# Mutations in a nanobody directed at a chagasin-domain inhibitor

A tryptophan in a loop, directly after a proline, formed the most distinctive landmark of the site studied here. The site also took in several β-strands and a short helical turn, and belonged to a proteinase inhibitor I42 chagasin domain-containing protein from Rhodocyclales. The binder was a nanobody of 118 residues. All structures and binding outcomes below came from computational prediction, and none was measured experimentally.

Target sequence, possibly a single domain of the protein: MAMKRWFVVLGLASLLNGCAPSLFPVEMPVTASLSDSGGTASLIPYQPLVVRLPTNPSTGYVWSYTVTGDDVLRLDTVTGEAPAPDGMVGVPGLEVWSFRAQGTGRAVLTYIYARPWEKNTLPAKIFTLTVVVSPAR

Starting nanobody: EVQLVESGGGLVQAGGSLRLSCAASGSITLDGVNRWYRQAPGKQRELVASINWDDSTIYVDSVKGRFTISRDNAENTLYLQMNSLKPEDTAVYYCWDYSYGDGPGDYWGQGTQVTVSS

Residues were numbered sequentially along each chain, with no antibody numbering scheme. In the starting model, the nanobody's CDR3 lay against the target's W117, P57, G60 and V62, and CDR1 reached its V62, W63, E95 and P116. CDR2 met the target's Y65, W97 and P116, while the framework ran alongside its R74, L75 and V78.

Each mutant was built on the best design so far, called the reference, and compared with it. Mutations were carried forward only when a mutant became the new reference.

## N52H/Y98F

The N52H/Y98F mutant ranked worse than the starting design. In CDR3, Y98 had hydrogen-bonded to the target backbone at P57 and G60 and rested against those residues, V62 and W117, whereas N52 in CDR2 only grazed the target's S64. Phenylalanine removed a hydroxyl and histidine added bulk, but the mutant could not be placed reliably on the target, and neither change could be singled out.

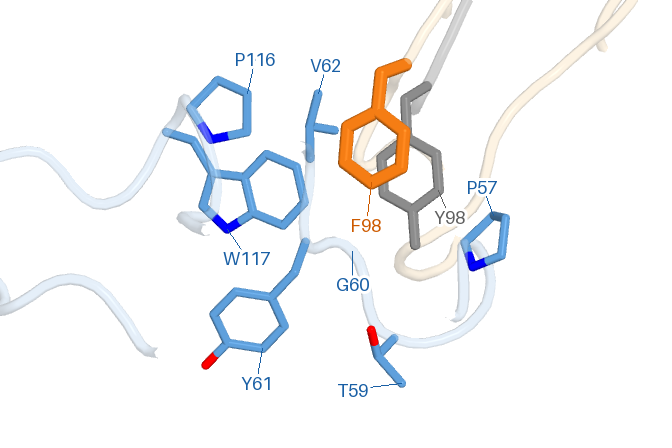
Y98F near the target's P57, G60, V62 and W117, with the old side chain in gray, the new one in orange and target residues in blue. In every panel, a dashed line is a polar contact in that particular model; the text follows the consensus of the predictions, so the two can differ.

## R35Q

R35Q came out far behind in the prediction. The CDR1 arginine had formed a salt bridge with the target's E95 and a hydrogen bond to the backbone of its W63. Glutamine can donate hydrogen bonds but is shorter and uncharged. Since this mutation alone left the binding mode uncertain, the arginine's reach and charge probably anchored the complex.

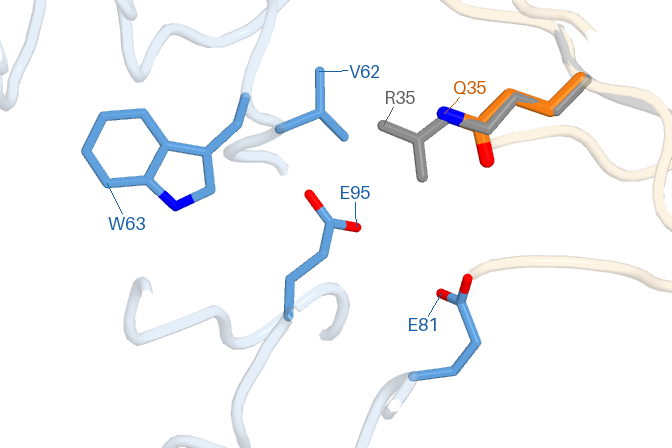
R35Q laid onto the earlier design's pose, beside the target's V62, W63, E81 and E95.

## S99D/D106V

The CDR3 pair S99D/D106V was computed to be unfavorable. S99 had only brushed the target's W117, and D106 had leaned on its P57. The mutations moved a negative charge along the loop and put a branched side chain in its former place, which may have altered the loop's shape. No dependable model of the complex emerged to show this.

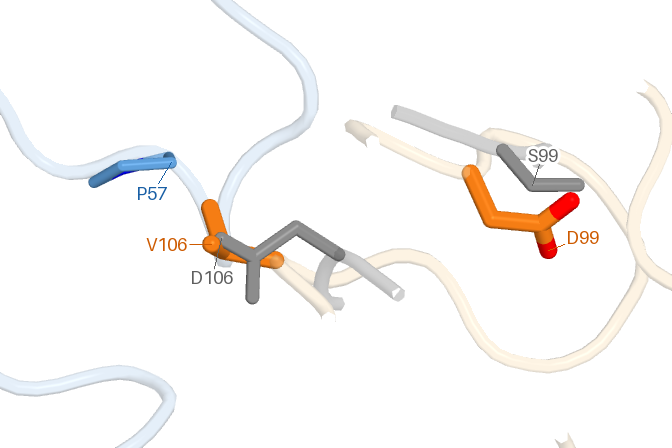
D106V and S99D, shown with the target's P57.

## Y59F/Y100G

With Y59F/Y100G, the ranking was essentially unchanged and the reference stayed. Phenylalanine at CDR2 position 59 skimmed the target's L75 just as tyrosine had. In CDR3, glycine gave up the contact between Y100 and the target's W117. That ring apparently contributed little, despite lying against so prominent a residue.

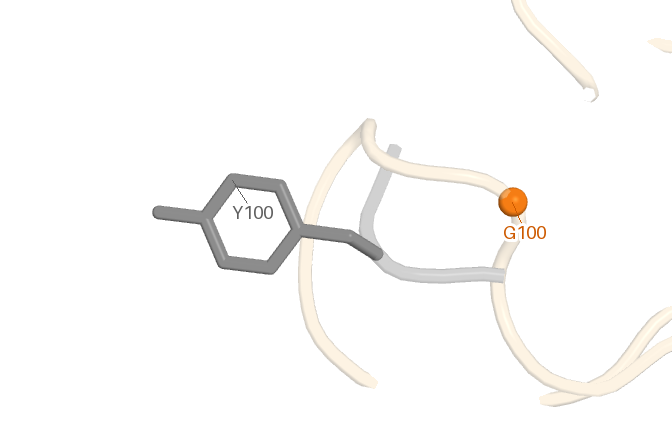
Y100G, with the old binder laid onto the new pose and no target residue close enough to be drawn.

## R35P/D106G

R35P/D106G ranked far worse. Proline could supply neither the salt bridge to the target's E95 nor a side-chain hydrogen bond to its W63, and glycine removed the side chain next to its P57. The mutant had no trustworthy placement. Judging from R35Q, losing the arginine could have been enough, so little was learned about position 106.

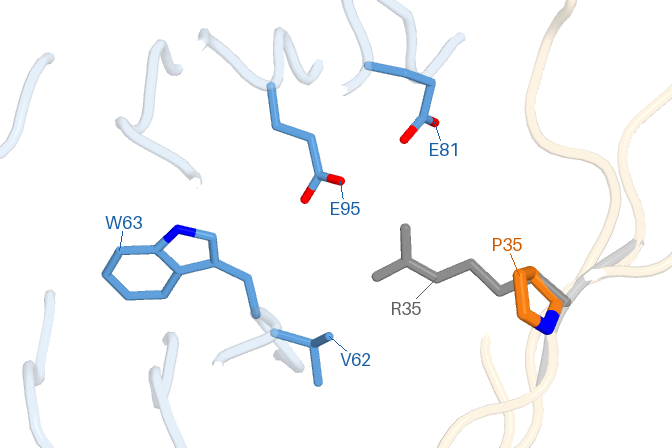
R35P laid onto the earlier design's pose, with the target's V62, W63, E81 and E95.

## G32L/R35H

In CDR1, G32L/R35H was computed to be strongly unfavorable. G32 had been only marginally in contact with the target's P116, and the prediction was too uncertain to say where a leucine would go. Histidine is shorter than arginine and mostly neutral at physiological pH, which probably made it a poor partner for the target's E95.

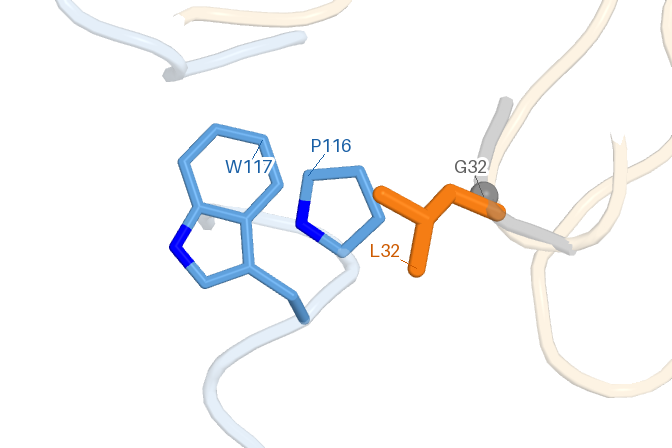
G32L laid onto the earlier design's pose, near the target's P116 and W117.

## R35P/Y98R

The combination R35P/Y98R fell far behind the reference in the prediction. It removed the arginine that bound the target's W63 and E95, along with the tyrosine that spanned its P57, G60, V62 and W117. No convincing complex resulted. A new arginine in CDR3 did not make up for the one lost from CDR1, although its own effect could not be separated.

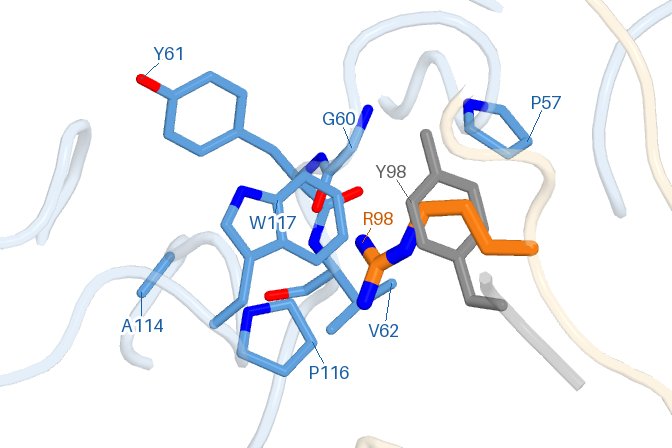
Y98R laid onto the earlier design's pose, among target residues including P57, G60, V62 and W117.

## Y98H

Y98H came out ahead in the prediction and became the reference. Histidine kept the hydrogen bond to the backbone of the target's G60 and the contact with V62, while exchanging P57 and W117 for Y61 and P116. Elsewhere, the nanobody's P104 settled against the target's W117, and its framework Q44 against T79. The smaller polar ring may have allowed CDR3 and the framework to seat more closely.

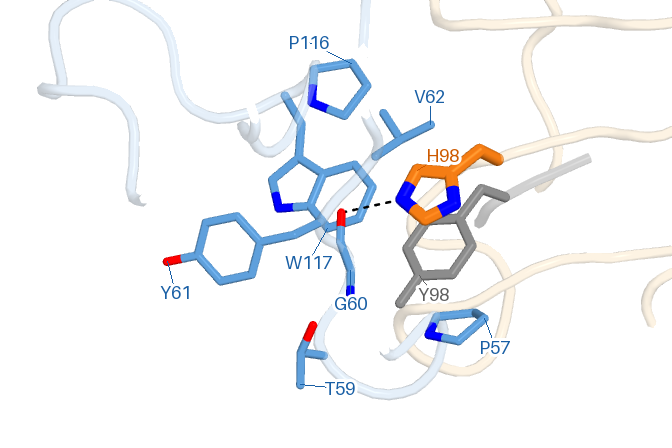
Y98H with the target's P57, G60, Y61, V62, P116 and W117.

## R35Y/H98Y

R35Y/H98Y ranked far worse than the new reference, and its position on the target was unresolved. Reverting residue 98 made this simply the starting design with R35Y. Because the starting design had a defined interface, the loss pointed to position 35, where an uncharged aromatic ring could not reproduce the salt bridge to the target's E95.

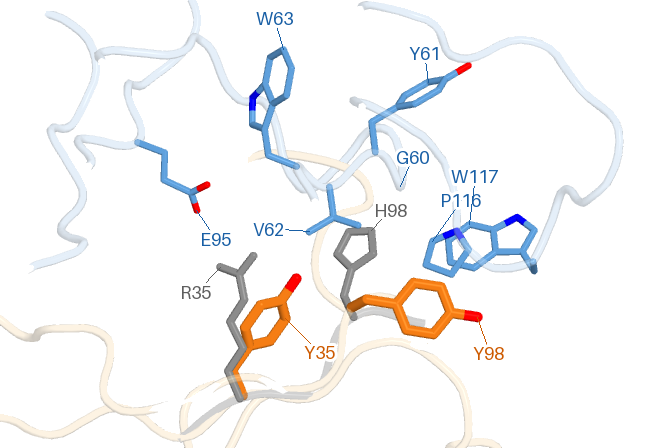
H98Y and R35Y laid onto the earlier design's pose, with target residues including G60, V62, W63 and E95.

## Y100V

Y100V came out level with the reference and was not retained. Valine made no lasting contact with the target, but the nanobody's H98 took up W117 and its V33 gained P116. In exchange, H98 let go of the target's G60, hydrogen bond included, and the nanobody's W53 left S64. As with Y100G, the interface seemed able to manage without the tyrosine.

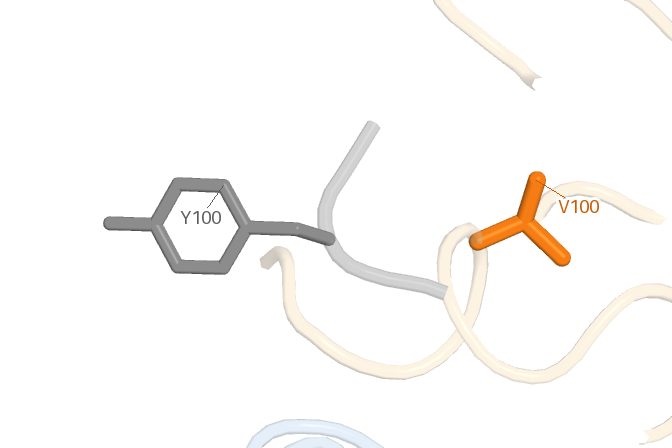
Y100V, with the old binder laid onto the new pose and no target residue near enough to appear.

## P104E

The single mutation P104E was computed to be unfavorable. This CDR3 proline had rested on the target's W117, whereas glutamate only grazed its S58, and the nanobody's W53 also lost the target's S64. Proline rings sit well on aromatic faces and restrain the backbone, so a flexible, charged replacement plausibly sacrificed both benefits.

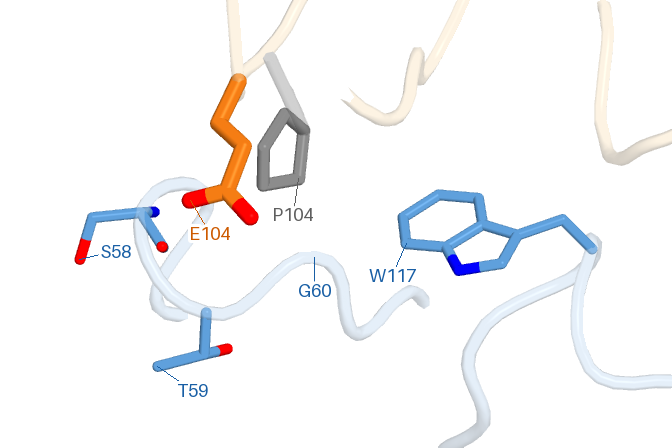
P104E beside the target's S58, T59, G60 and W117.

## N52Y/P104S

N52Y/P104S ranked worse. Tyrosine turned a glancing CDR2 contact with the target's S64 into a firmer one, but the neighboring W53 lost that same residue, and the framework Q44 lost the target's T79. Serine, like glutamate, abandoned the target's W117 for a faint touch on S58. This agreed with a preference for proline at 104, though N52Y may have shared the cost.

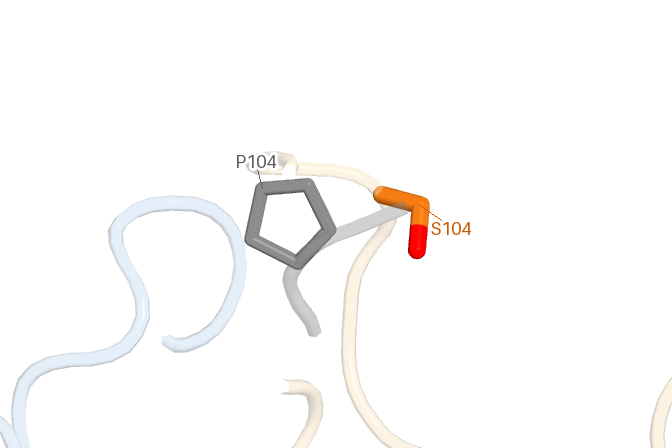
P104S, with the old binder laid onto the new pose and no target residue within drawing distance.

## N52G/G105H

The prediction put N52G/G105H behind the reference. Histidine in CDR3 made more contact than glycine had, lying along the target's S58, T59 and G60 and hydrogen-bonding to the S58 backbone. However, G52 lost its light contacts with the target's S64 and Y65, the nanobody's P104 left W117, and its Q44 lost a hydrogen bond to the G80 backbone. These losses may have outweighed the gain, but could not be assigned to either mutation.

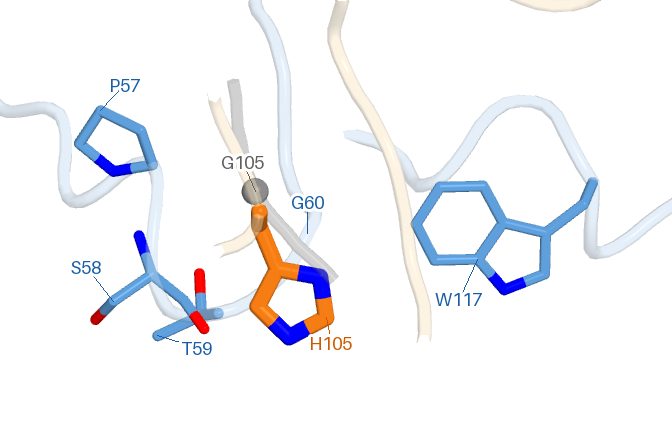
G105H with the target's P57, S58, T59, G60 and W117.

## I58L/H98N

I58L/H98N ranked far better, and both mutations were carried forward. In the reference, I58 of CDR2 had engaged only the target's Y65, whereas leucine also reached L75 and W97. Branching farther from the backbone may have suited this hydrophobic patch. Asparagine at 98 preserved the hydrogen bond to the target's G60 backbone and the contacts with V62 and P116, while dropping Y61. A ring was evidently unnecessary there, but the gain belonged to the pair, since neither mutation was tested alone.

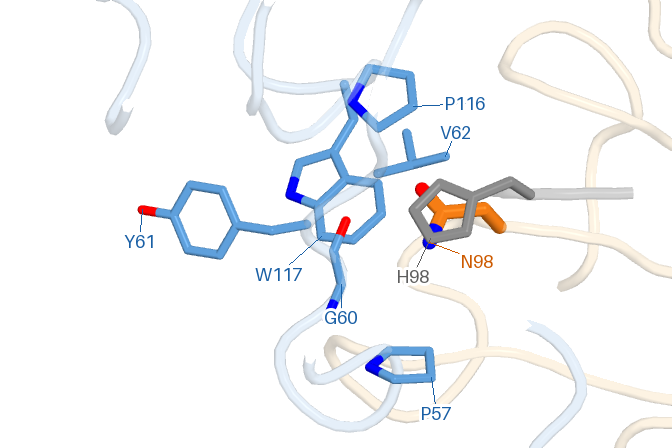
H98N among the target's P57, G60, Y61, V62, P116 and W117.

## V33M/G105H

V33M/G105H was computed to be favorable and became the reference. In CDR1, the longer, flexible methionine stayed on the target's V62 and traded P116 for S64. H105 rested against the target's S58, where glycine had made only fleeting contacts, and the nanobody's P104 gained a backbone-to-backbone hydrogen bond with the target's G60. G105H had also appeared in a mutant that ranked worse, so its value either depended on context or was masked by the accompanying mutations.

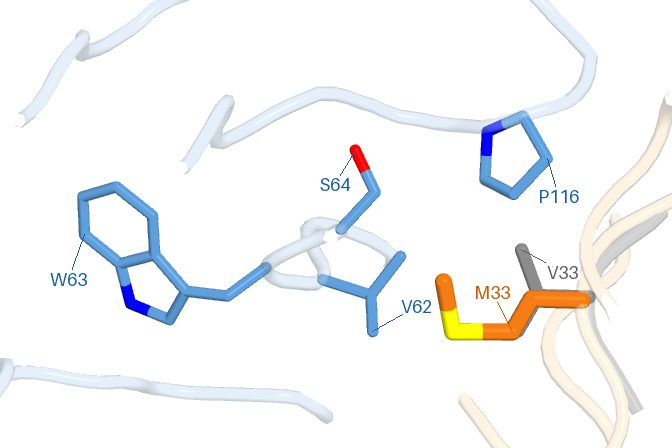
V33M near the target's V62, W63, S64 and P116.

## M33V/N98L

M33V/N98L ranked about the same, leaving the reference in place. Valine returned from the target's S64 to P116. Leucine could not make asparagine's hydrogen bond to the target's G60, but covered G60, V62, P116 and W117. The nanobody's Q44 gained the target's T79, and its D106 lost a backbone hydrogen bond with P57. Added nonpolar contact may have balanced the lost polar bonds.

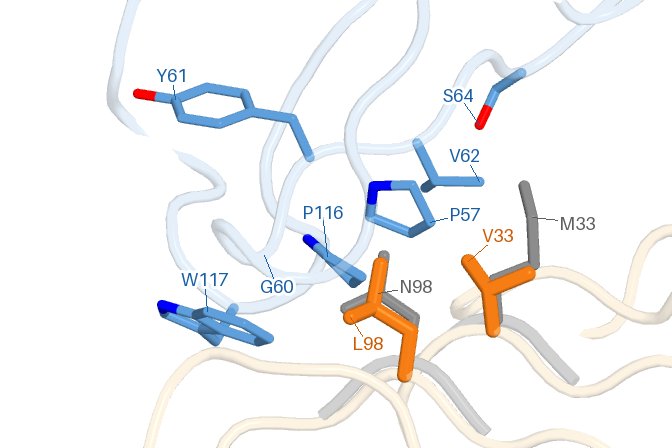
N98L and M33V with target residues including G60, V62, S64, P116 and W117.

## D31L

D31L was computed to be neutral and was not kept. Neither aspartate nor leucine at this CDR1 position made a persistent contact with the target, which probably explains why exchanging a charge for a hydrophobic group mattered so little.

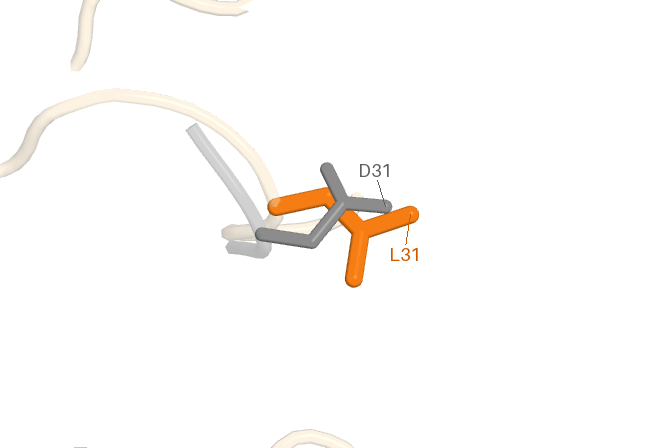
D31L, with no target residue close enough to be shown.

## M33V/P104Y

M33V/P104Y came out far behind in the prediction. Valine again exchanged the target's S64 for P116. Tyrosine lost both the proline's contact with the target's W117 and its backbone hydrogen bond with G60, and merely skimmed P57 through G60 and R115. The nanobody's W96 also left the target's V62, and its D106 lost the backbone bond with P57. Since M33V had been tolerated alongside N98L, and every replacement of P104 had accompanied a worse ranking, P104Y was the likelier cause.

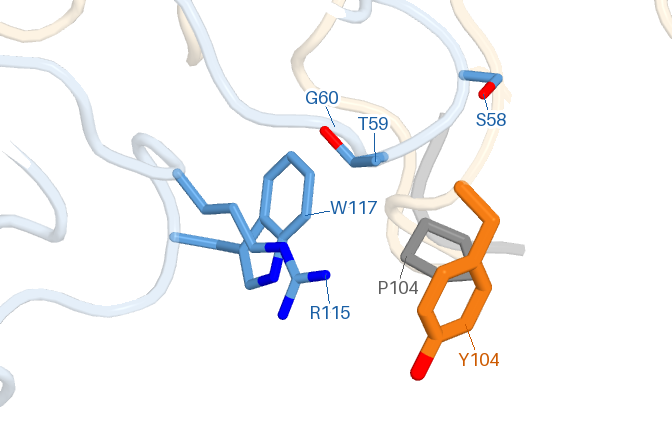
P104Y beside the target's S58, T59, G60, R115 and W117.

## The final design and the preferences of the site

The best design overall was the reference established by V33M/G105H. It carried V33M/I58L/Y98N/G105H relative to the start, ranked far better than the start, and had a confidently predicted interface.

Final nanobody: EVQLVESGGGLVQAGGSLRLSCAASGSITLDGMNRWYRQAPGKQRELVASINWDDSTLYVDSVKGRFTISRDNAENTLYLQMNSLKPEDTAVYYCWDNSYGDGPHDYWGQGTQVTVSS

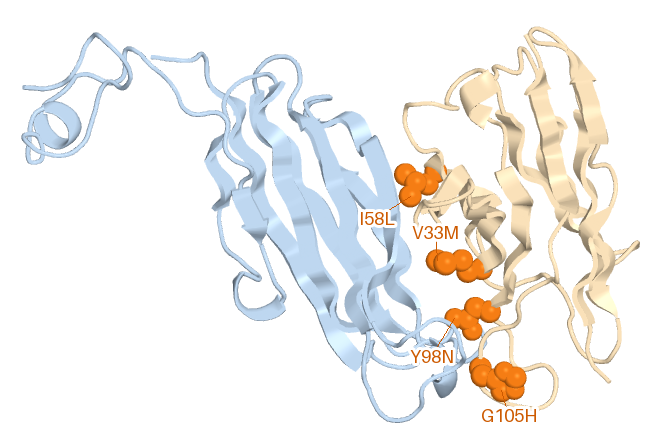
The whole final complex, with the target in pale blue, the binder in pale orange and side chains that differ from the start as orange spheres.

The predictions most clearly favored arginine at nanobody position 35, paired with the target's E95 and the backbone of W63. They also favored proline at 104, against the target's W117 and bonded through its backbone to G60. Position 98 did well with a compact side chain next to the target's G60 and V62, either histidine or asparagine bonding to the G60 backbone, though leucine was tolerated in one combination. Leucine at 58 suited the target's Y65, L75 and W97, while methionine at 33 and histidine at 105 suited its V62 and S58, respectively. Each of these three was supported only as part of a pair.

The framework completed the modelled interface, with D61 forming a salt bridge to the target's R74, V60 against its L75, L47 along its V78 and Q44 bonded to its G80 backbone. These positions were never varied, nor was W96 of CDR3, which lay on the target's V62. Nanobody positions 31, 59 and 100 appeared permissive. The predictions argued against replacing R35 or P104, and offered no support for changing N52, although it was only ever mutated alongside another residue.